Designing a helical minibinder against a phage protein

The target was a phage protein, possibly a single domain of it. Its binding site was mostly helical, a run of hydrophobic side chains mixed with polar and charged ones.

Target sequence: MTDFDEEELRIQNERKKNDLEQREKDDIKFVMDSEQGRRVVWGLLERGQVFGTCFNVDPNITAFNEGQRNLALVLFQRVMTHCPDQYLKMAAEASEQE

Starting binder, 77 residues: SEFEEALEAFEEALEKYGPFLPKKIRKPLERFLRAFKATLEFDPEKKEKWIEVLKEFIEQIEAEAEEEEEEEERKRR

Binder helix 2 lay across target Trp42, Val50, Phe51, Leu73, Phe76, Met80 and Tyr87, while helix 3 met target Gln77, Met80, Thr81, Pro84 and Leu88. All structures and binding effects described here were computed, not observed. Each candidate carried changes to the binder and was compared with the reference, the best design up to that point.

1. With glutamate in place of Lys24 and histidine in place of Phe57, the first candidate was expected to be a weaker binder. Lys24 had only grazed target Ala92, whereas Phe57 had rested against target Met80, Pro84 and Leu88. A more polar ring may suit that hydrophobic patch poorly, but the candidate could not be placed reliably, and the changes were not tested apart.

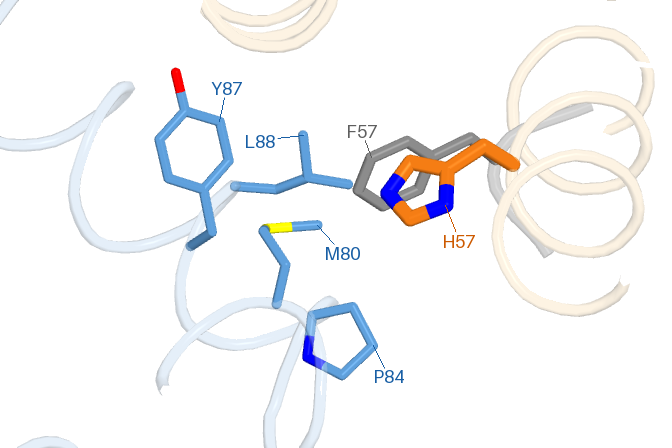
Histidine (orange) in place of binder Phe57 (gray), with target Met80, Pro84, Tyr87 and Leu88 (blue). Only one of the repeated predictions is pictured each time, with dashes for its possible hydrogen bonds; the text counts only contacts that most of the models share.

2. Tyrosine in place of Phe32, with arginine in place of Ala35, was expected to give a far weaker binder. Phe32 had nestled among target Phe76, Met80 and Tyr87, and Ala35 against target Val50, Phe51 and Phe76. No dependable complex emerged. Either an added hydroxyl or a long, charged side chain could have disturbed this nonpolar center.

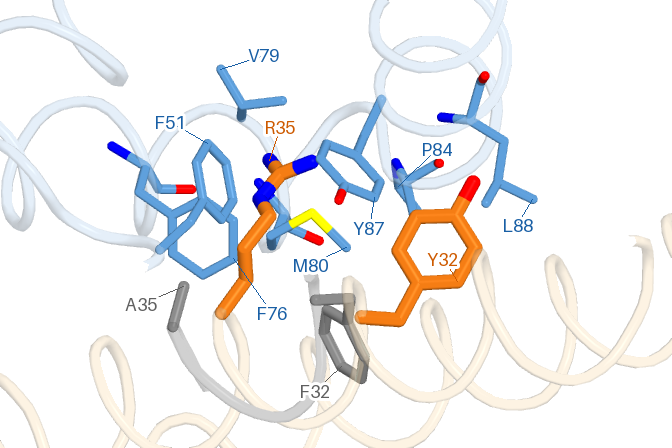
Tyrosine and arginine in place of binder Phe32 and Ala35, overlaid on the earlier pose near target Phe51, Phe76, Met80 and Tyr87.

3. Phenylalanine in place of Lys49 made for a weaker predicted binder. On helix 3, the lysine had leaned on target Thr81 and hydrogen-bonded to its backbone. Phenylalanine cannot make that bond and might fit awkwardly, though an uncertain binding geometry left the cause open.

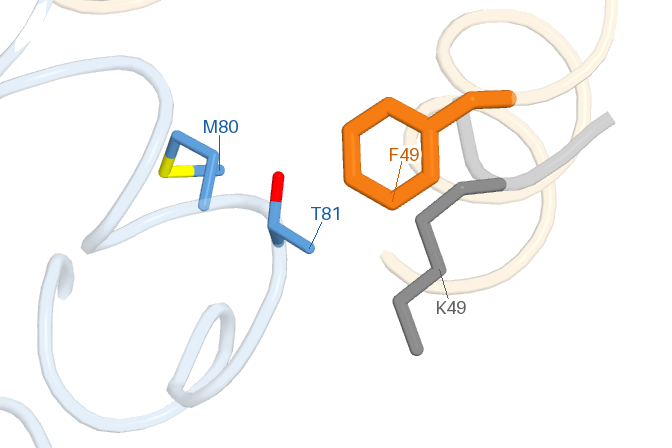
Phenylalanine in place of binder Lys49, beside target Met80 and Thr81.

4. Valine in place of Ala38 left expected binding about the same. The alanine, on helix 2, had sat against target Leu73; valine only brushed target Arg69. Binder Lys49 also lost its hydrogen bond to target Thr81, suggesting that this bond alone mattered little. The change was not kept.

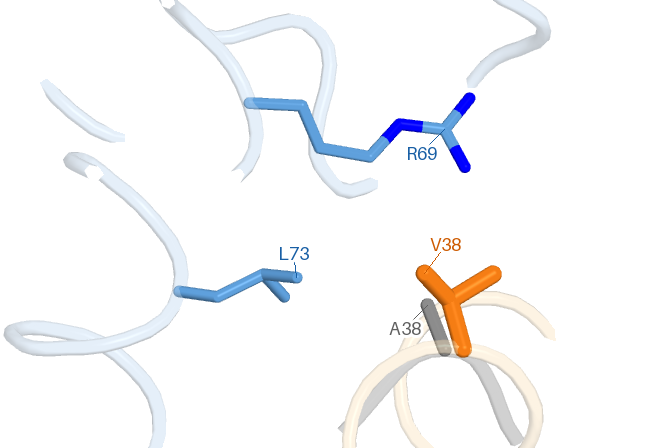
Valine in place of binder Ala38, near target Arg69 and Leu73.

5. A candidate with aspartate in place of Arg31 was expected to bind about as well as the reference, and was set aside. Arginine had contacted target Trp42 and Phe51 and formed a salt bridge with target Glu98; aspartate retained only Phe51. Elsewhere, binder Pro28 gained packing against target Tyr87, and binder Lys49 lost its hydrogen bond. The salt bridge appeared dispensable.

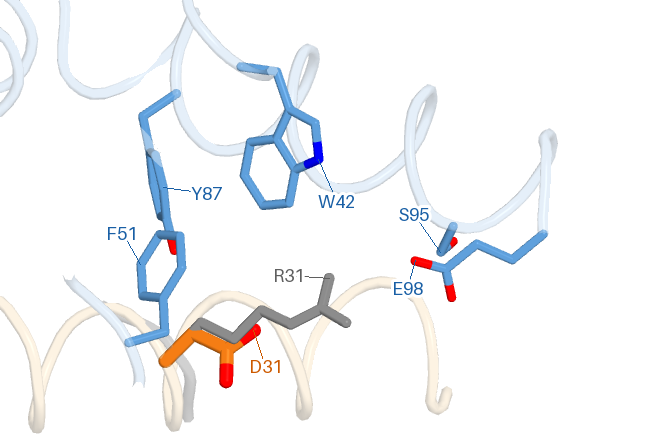
Aspartate in place of binder Arg31, with target Trp42, Phe51 and Glu98.

6. Isoleucine in place of Ala38 was expected to make the binder neither stronger nor weaker. The larger side chain kept target Leu73 and reached target Arg69, but binder Lys49 lost both its packing and its hydrogen bond with target Thr81. Gains and losses may have balanced, and the reference stood.

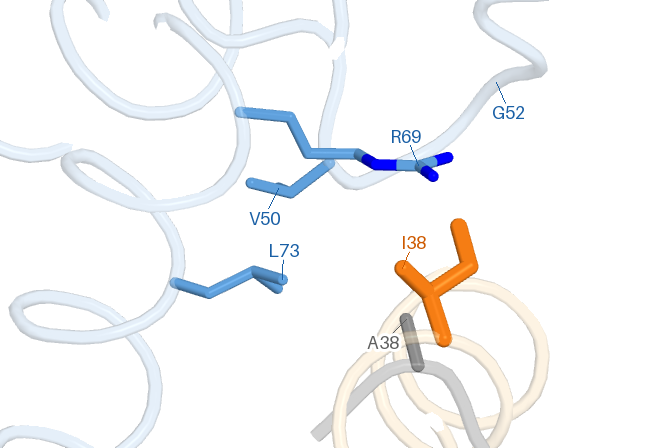
Isoleucine in place of binder Ala38, near target Val50, Arg69 and Leu73.

7. Threonine in place of Phe42 and tryptophan in place of Val53 together yielded a far weaker predicted binder. Phe42 had covered target Val74, and Val53 had met target Pro84. With no trustworthy placement, lost hydrophobic surface at position 42 and crowding at position 53 both remained plausible causes.

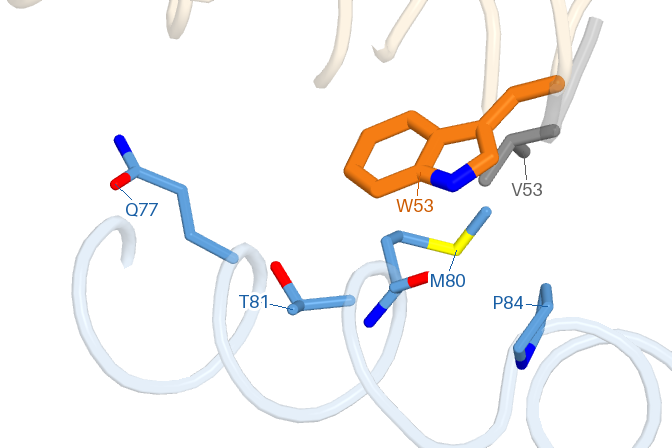
Tryptophan in place of binder Val53, with target Gln77, Met80, Thr81 and Pro84.

8. With arginine in place of Pro28, the design was expected to be a weaker binder. This helix 2 proline had lain against target Ala91, its backbone hydrogen-bonded to target Tyr87. Such a close approach may leave little room for arginine, although the new contacts could not be established.

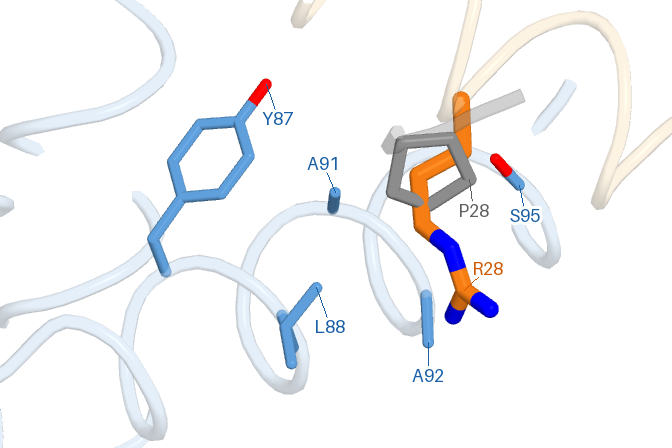
Arginine in place of binder Pro28, near target Tyr87, Ala91 and Ser95.

9. Alanine in place of Pro28 was expected to give a far stronger binder, and this candidate became the reference. The backbone bond to target Tyr87 survived, while packing against target Ala91 went. Binder Lys24 settled against target Ala92 and Ser95, and binder Lys27 formed a salt bridge with target Glu98. Binder Asp43 and Val53 lost packing with target Gln77 and Pro84, respectively, and binder Lys49 lost its hydrogen bond. Alanine is small and, unlike proline, favors a regular helix, which may have seated this stretch better.

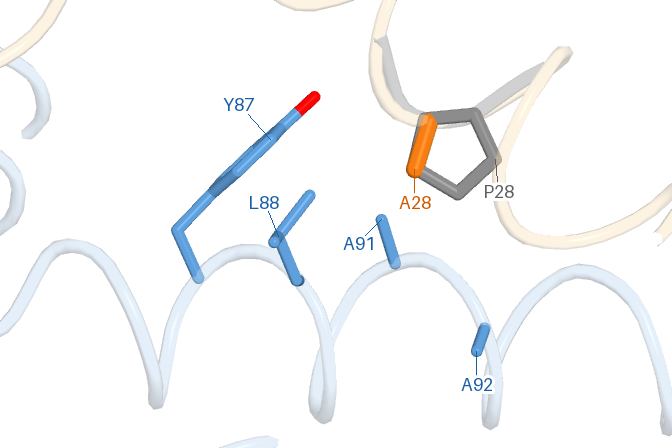
Alanine in place of binder Pro28, with target Tyr87, Leu88, Ala91 and Ala92.

10. Isoleucine in place of Val53 produced a weaker predicted binder than the new reference. Valine had by now been resting on target Met80, and isoleucine touched both that residue and target Pro84. The added contact did not explain the decline; space here may simply have been tight.

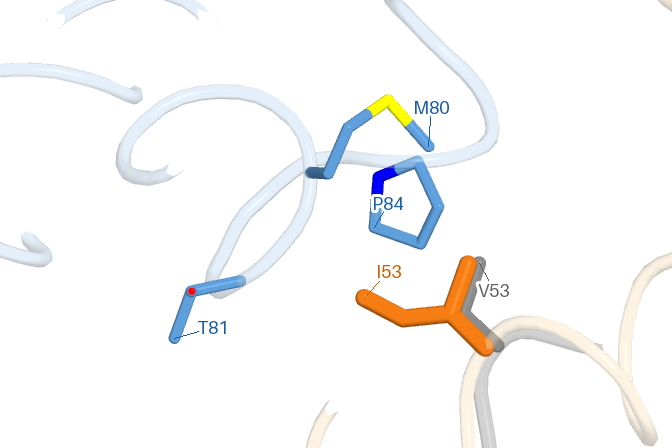
Isoleucine in place of binder Val53, beside target Met80, Thr81 and Pro84.

11. Combining tyrosine in place of Phe32 with asparagine in place of Ala38 was expected to make a far weaker binder. Tyrosine kept the phenylalanine's contacts. Asparagine traded target Leu73 for packing against target Arg69 and hydrogen bonds to that arginine and the target Val50 backbone, while binder Phe42 reached target Gln77. These contacts gave no clear cause, though stripping water from either new polar group could have been costly.

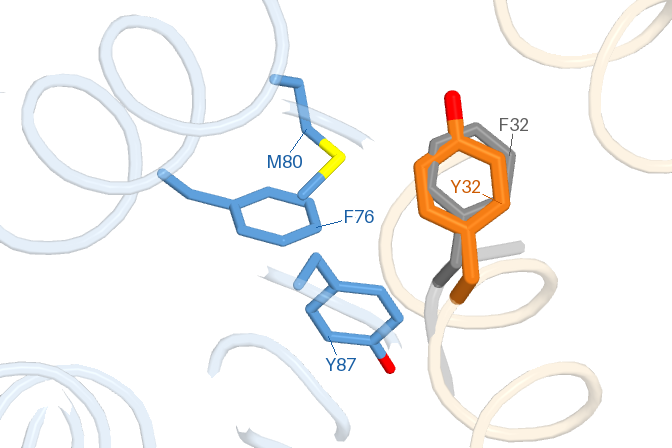
Tyrosine in place of binder Phe32, among target Phe76, Met80 and Tyr87.

12. For methionine in place of Lys46, the expectation was a weaker binder. The lysine, in the loop between helices 2 and 3, had only skimmed target Gln77, whereas methionine packed against it. Closer contact did not account for the result, but a nonpolar side chain may gain little beside a polar amide.

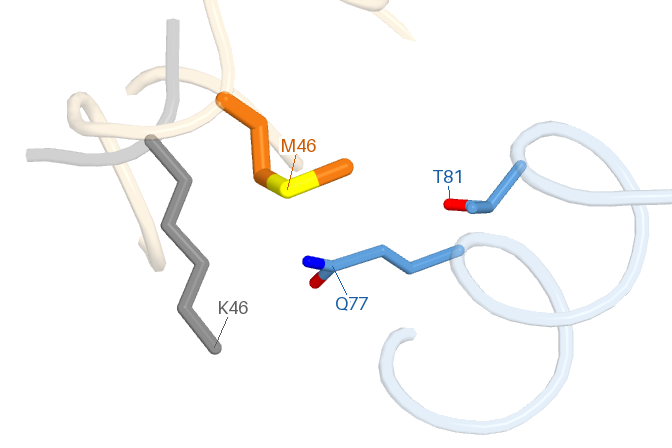
Methionine in place of binder Lys46, near target Gln77 and Thr81.

13. The candidate carrying arginine in place of Ala28 and methionine in place of Gln60 was expected to be a far weaker binder. Ala28 had made the backbone bond to target Tyr87, and Gln60 had scarcely reached target Leu88. The new arrangement was uncertain. Candidate 8 cast suspicion on the arginine, without ruling out a cost from methionine.

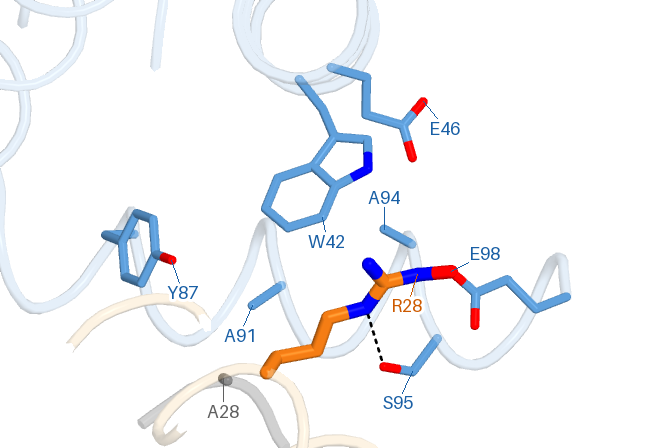
Arginine in place of binder Ala28, with target Trp42, Tyr87, Ala91 and Glu98.

14. Lysine in place of Arg31 left predicted binding essentially unchanged and was not adopted. Lysine still lay along target Trp42 and Phe51 but lacked the salt bridge to target Glu98. As with aspartate, the binder seemed to manage without that pairing.

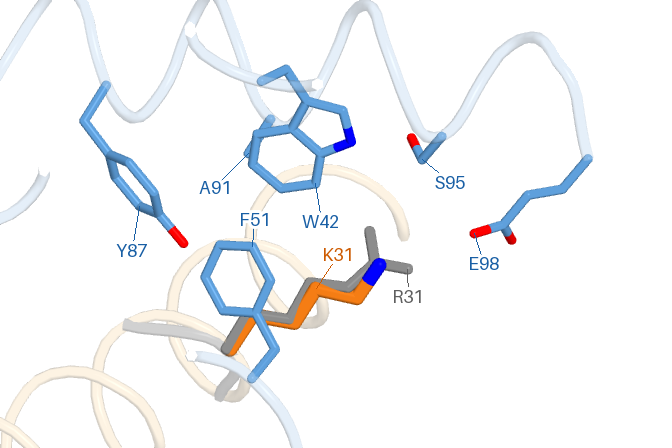
Lysine in place of binder Arg31, beside target Trp42, Phe51 and Glu98.

15. With tyrosine in place of Glu56, the candidate was expected to be a stronger binder. On helix 3, glutamate had touched target Pro84; tyrosine kept that contact and extended to target Asp85. The ring probably offered proline a broader surface, and the change also removed a negative charge near an acidic residue. Tyr56 joined Ala28 in the reference.

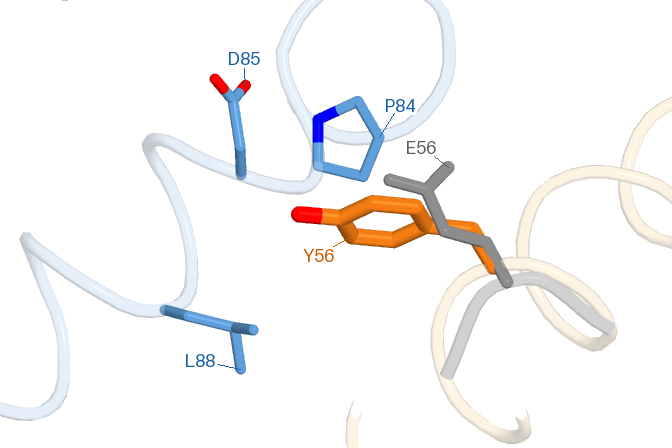
Tyrosine in place of binder Glu56, with target Pro84, Asp85 and Leu88.

16. Glutamate in place of both Lys27 and Lys46 was expected to yield a weaker binder. Position 27 lost its salt bridge to target Glu98 and merely grazed target Ser95, while position 46 stayed in marginal contact with target Gln77. Binder Arg34 also lost packing against target Phe51. Charge reversal near Glu98 seemed the likelier cause, but it was not isolated.

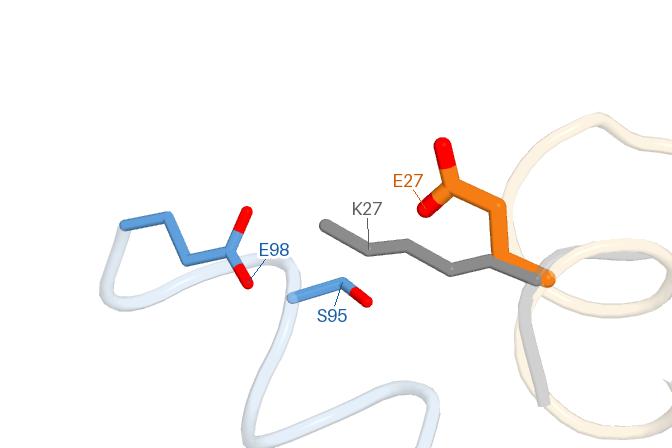
Glutamate in place of binder Lys27, near target Ser95 and Glu98.

17. Glutamine in place of Arg31, alongside lysine in place of Ala35, gave a far weaker predicted binder. Glutamine made only glancing contact with target Trp42 and Tyr87. Lysine kept target Val50 and Phe51 but lost target Phe76. Both salt bridges to target Glu98 disappeared, as did binder Arg34's packing against target Phe51. Because position 31 had tolerated other residues, bulk and charge at 35 looked more suspect, though this was unproven.

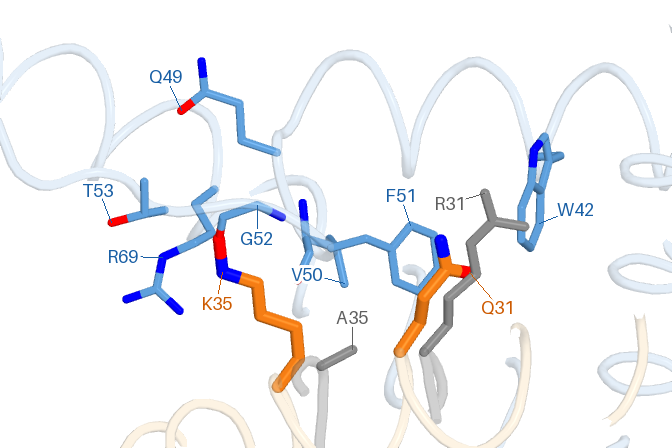
Lysine and glutamine in place of binder Ala35 and Arg31, with target Trp42, Val50 and Phe51.

18. With arginine in place of Phe32 and valine in place of Thr39, a far weaker binder was expected. Phe32 had been set among target Phe76, Met80 and Tyr87, while Thr39 had lightly touched target Leu73, Phe76 and Gln77. No reliable bound structure was obtained. Burying a charge at 32 would plausibly be expensive, but valine's share was unknown.

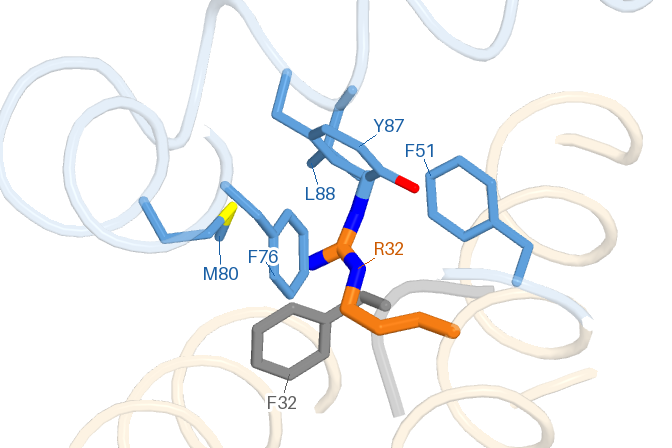
Arginine in place of binder Phe32, among target Phe51, Phe76, Met80 and Tyr87.

19. Threonine in place of Arg34 and serine in place of Thr39 were together expected to make a stronger binder, and both were kept. Threonine still packed against target Phe51 but gave up arginine's hydrogen bond to its backbone. Serine replaced faint contacts with a hydrogen bond to target Gln77. That bond may have helped, although neither change was tested alone.

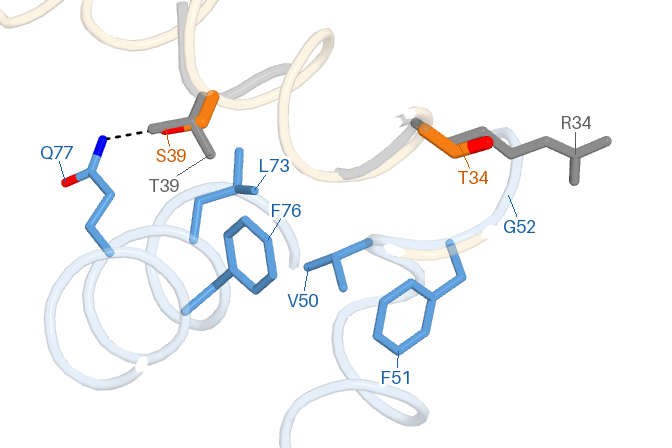
Threonine and serine in place of binder Arg34 and Thr39, near target Phe51, Leu73, Phe76 and Gln77.

Candidate 19 was the best design overall, carrying Ala28, Thr34, Ser39 and Tyr56. It was expected to be a far stronger binder than the starting design, and its interface was predicted with confidence.

Final sequence: SEFEEALEAFEEALEKYGPFLPKKIRKALERFLTAFKASLEFDPEKKEKWIEVLKYFIEQIEAEAEEEEEEEERKRR

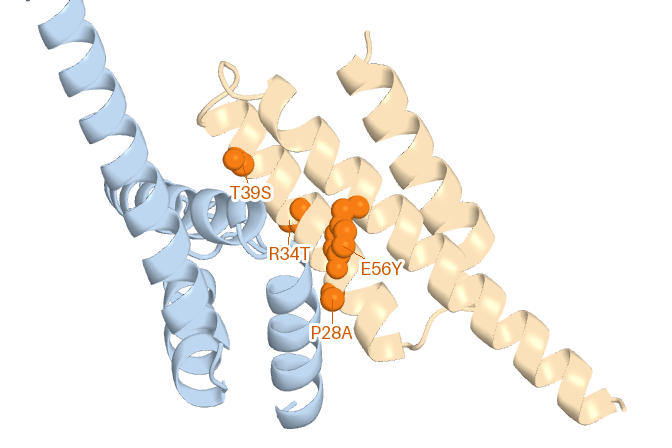
The final complex, with the target pale blue, the binder pale orange and side chains that differ from the start as orange spheres.

The predictions favored a hydrophobic center, with binder Phe32, Trp50 and Phe57 gathered around target Met80, and binder Ala35 tucked against target Val50, Phe51 and Phe76. Binder Leu29 and Phe42 extended this surface to target Leu88 and Val74, respectively. The clearest single gains in the binder came from a small, helix-friendly alanine at 28 and an aromatic tyrosine at 56. Threonine at 34 and serine at 39 were favored as a pair. Binder Lys24 and Lys27 complemented target Glu96 and Glu98, while binder position 31 tolerated aspartate or lysine, and 38 tolerated valine or isoleucine.

In the binder, the predictions disfavored arginine at 28, isoleucine at 53, and the hydrophobic replacements tried for Lys46 and Lys49. With less certainty, because the changes came in pairs, they also argued against added polarity at 32, 38, 42 or 57, long charged side chains at 35, tryptophan at 53, and acids at 24 or 27. Overall, they favored small residues where helix 2 ran close to the target, aromatic rings over its nonpolar surface, and positive charge toward its acidic end.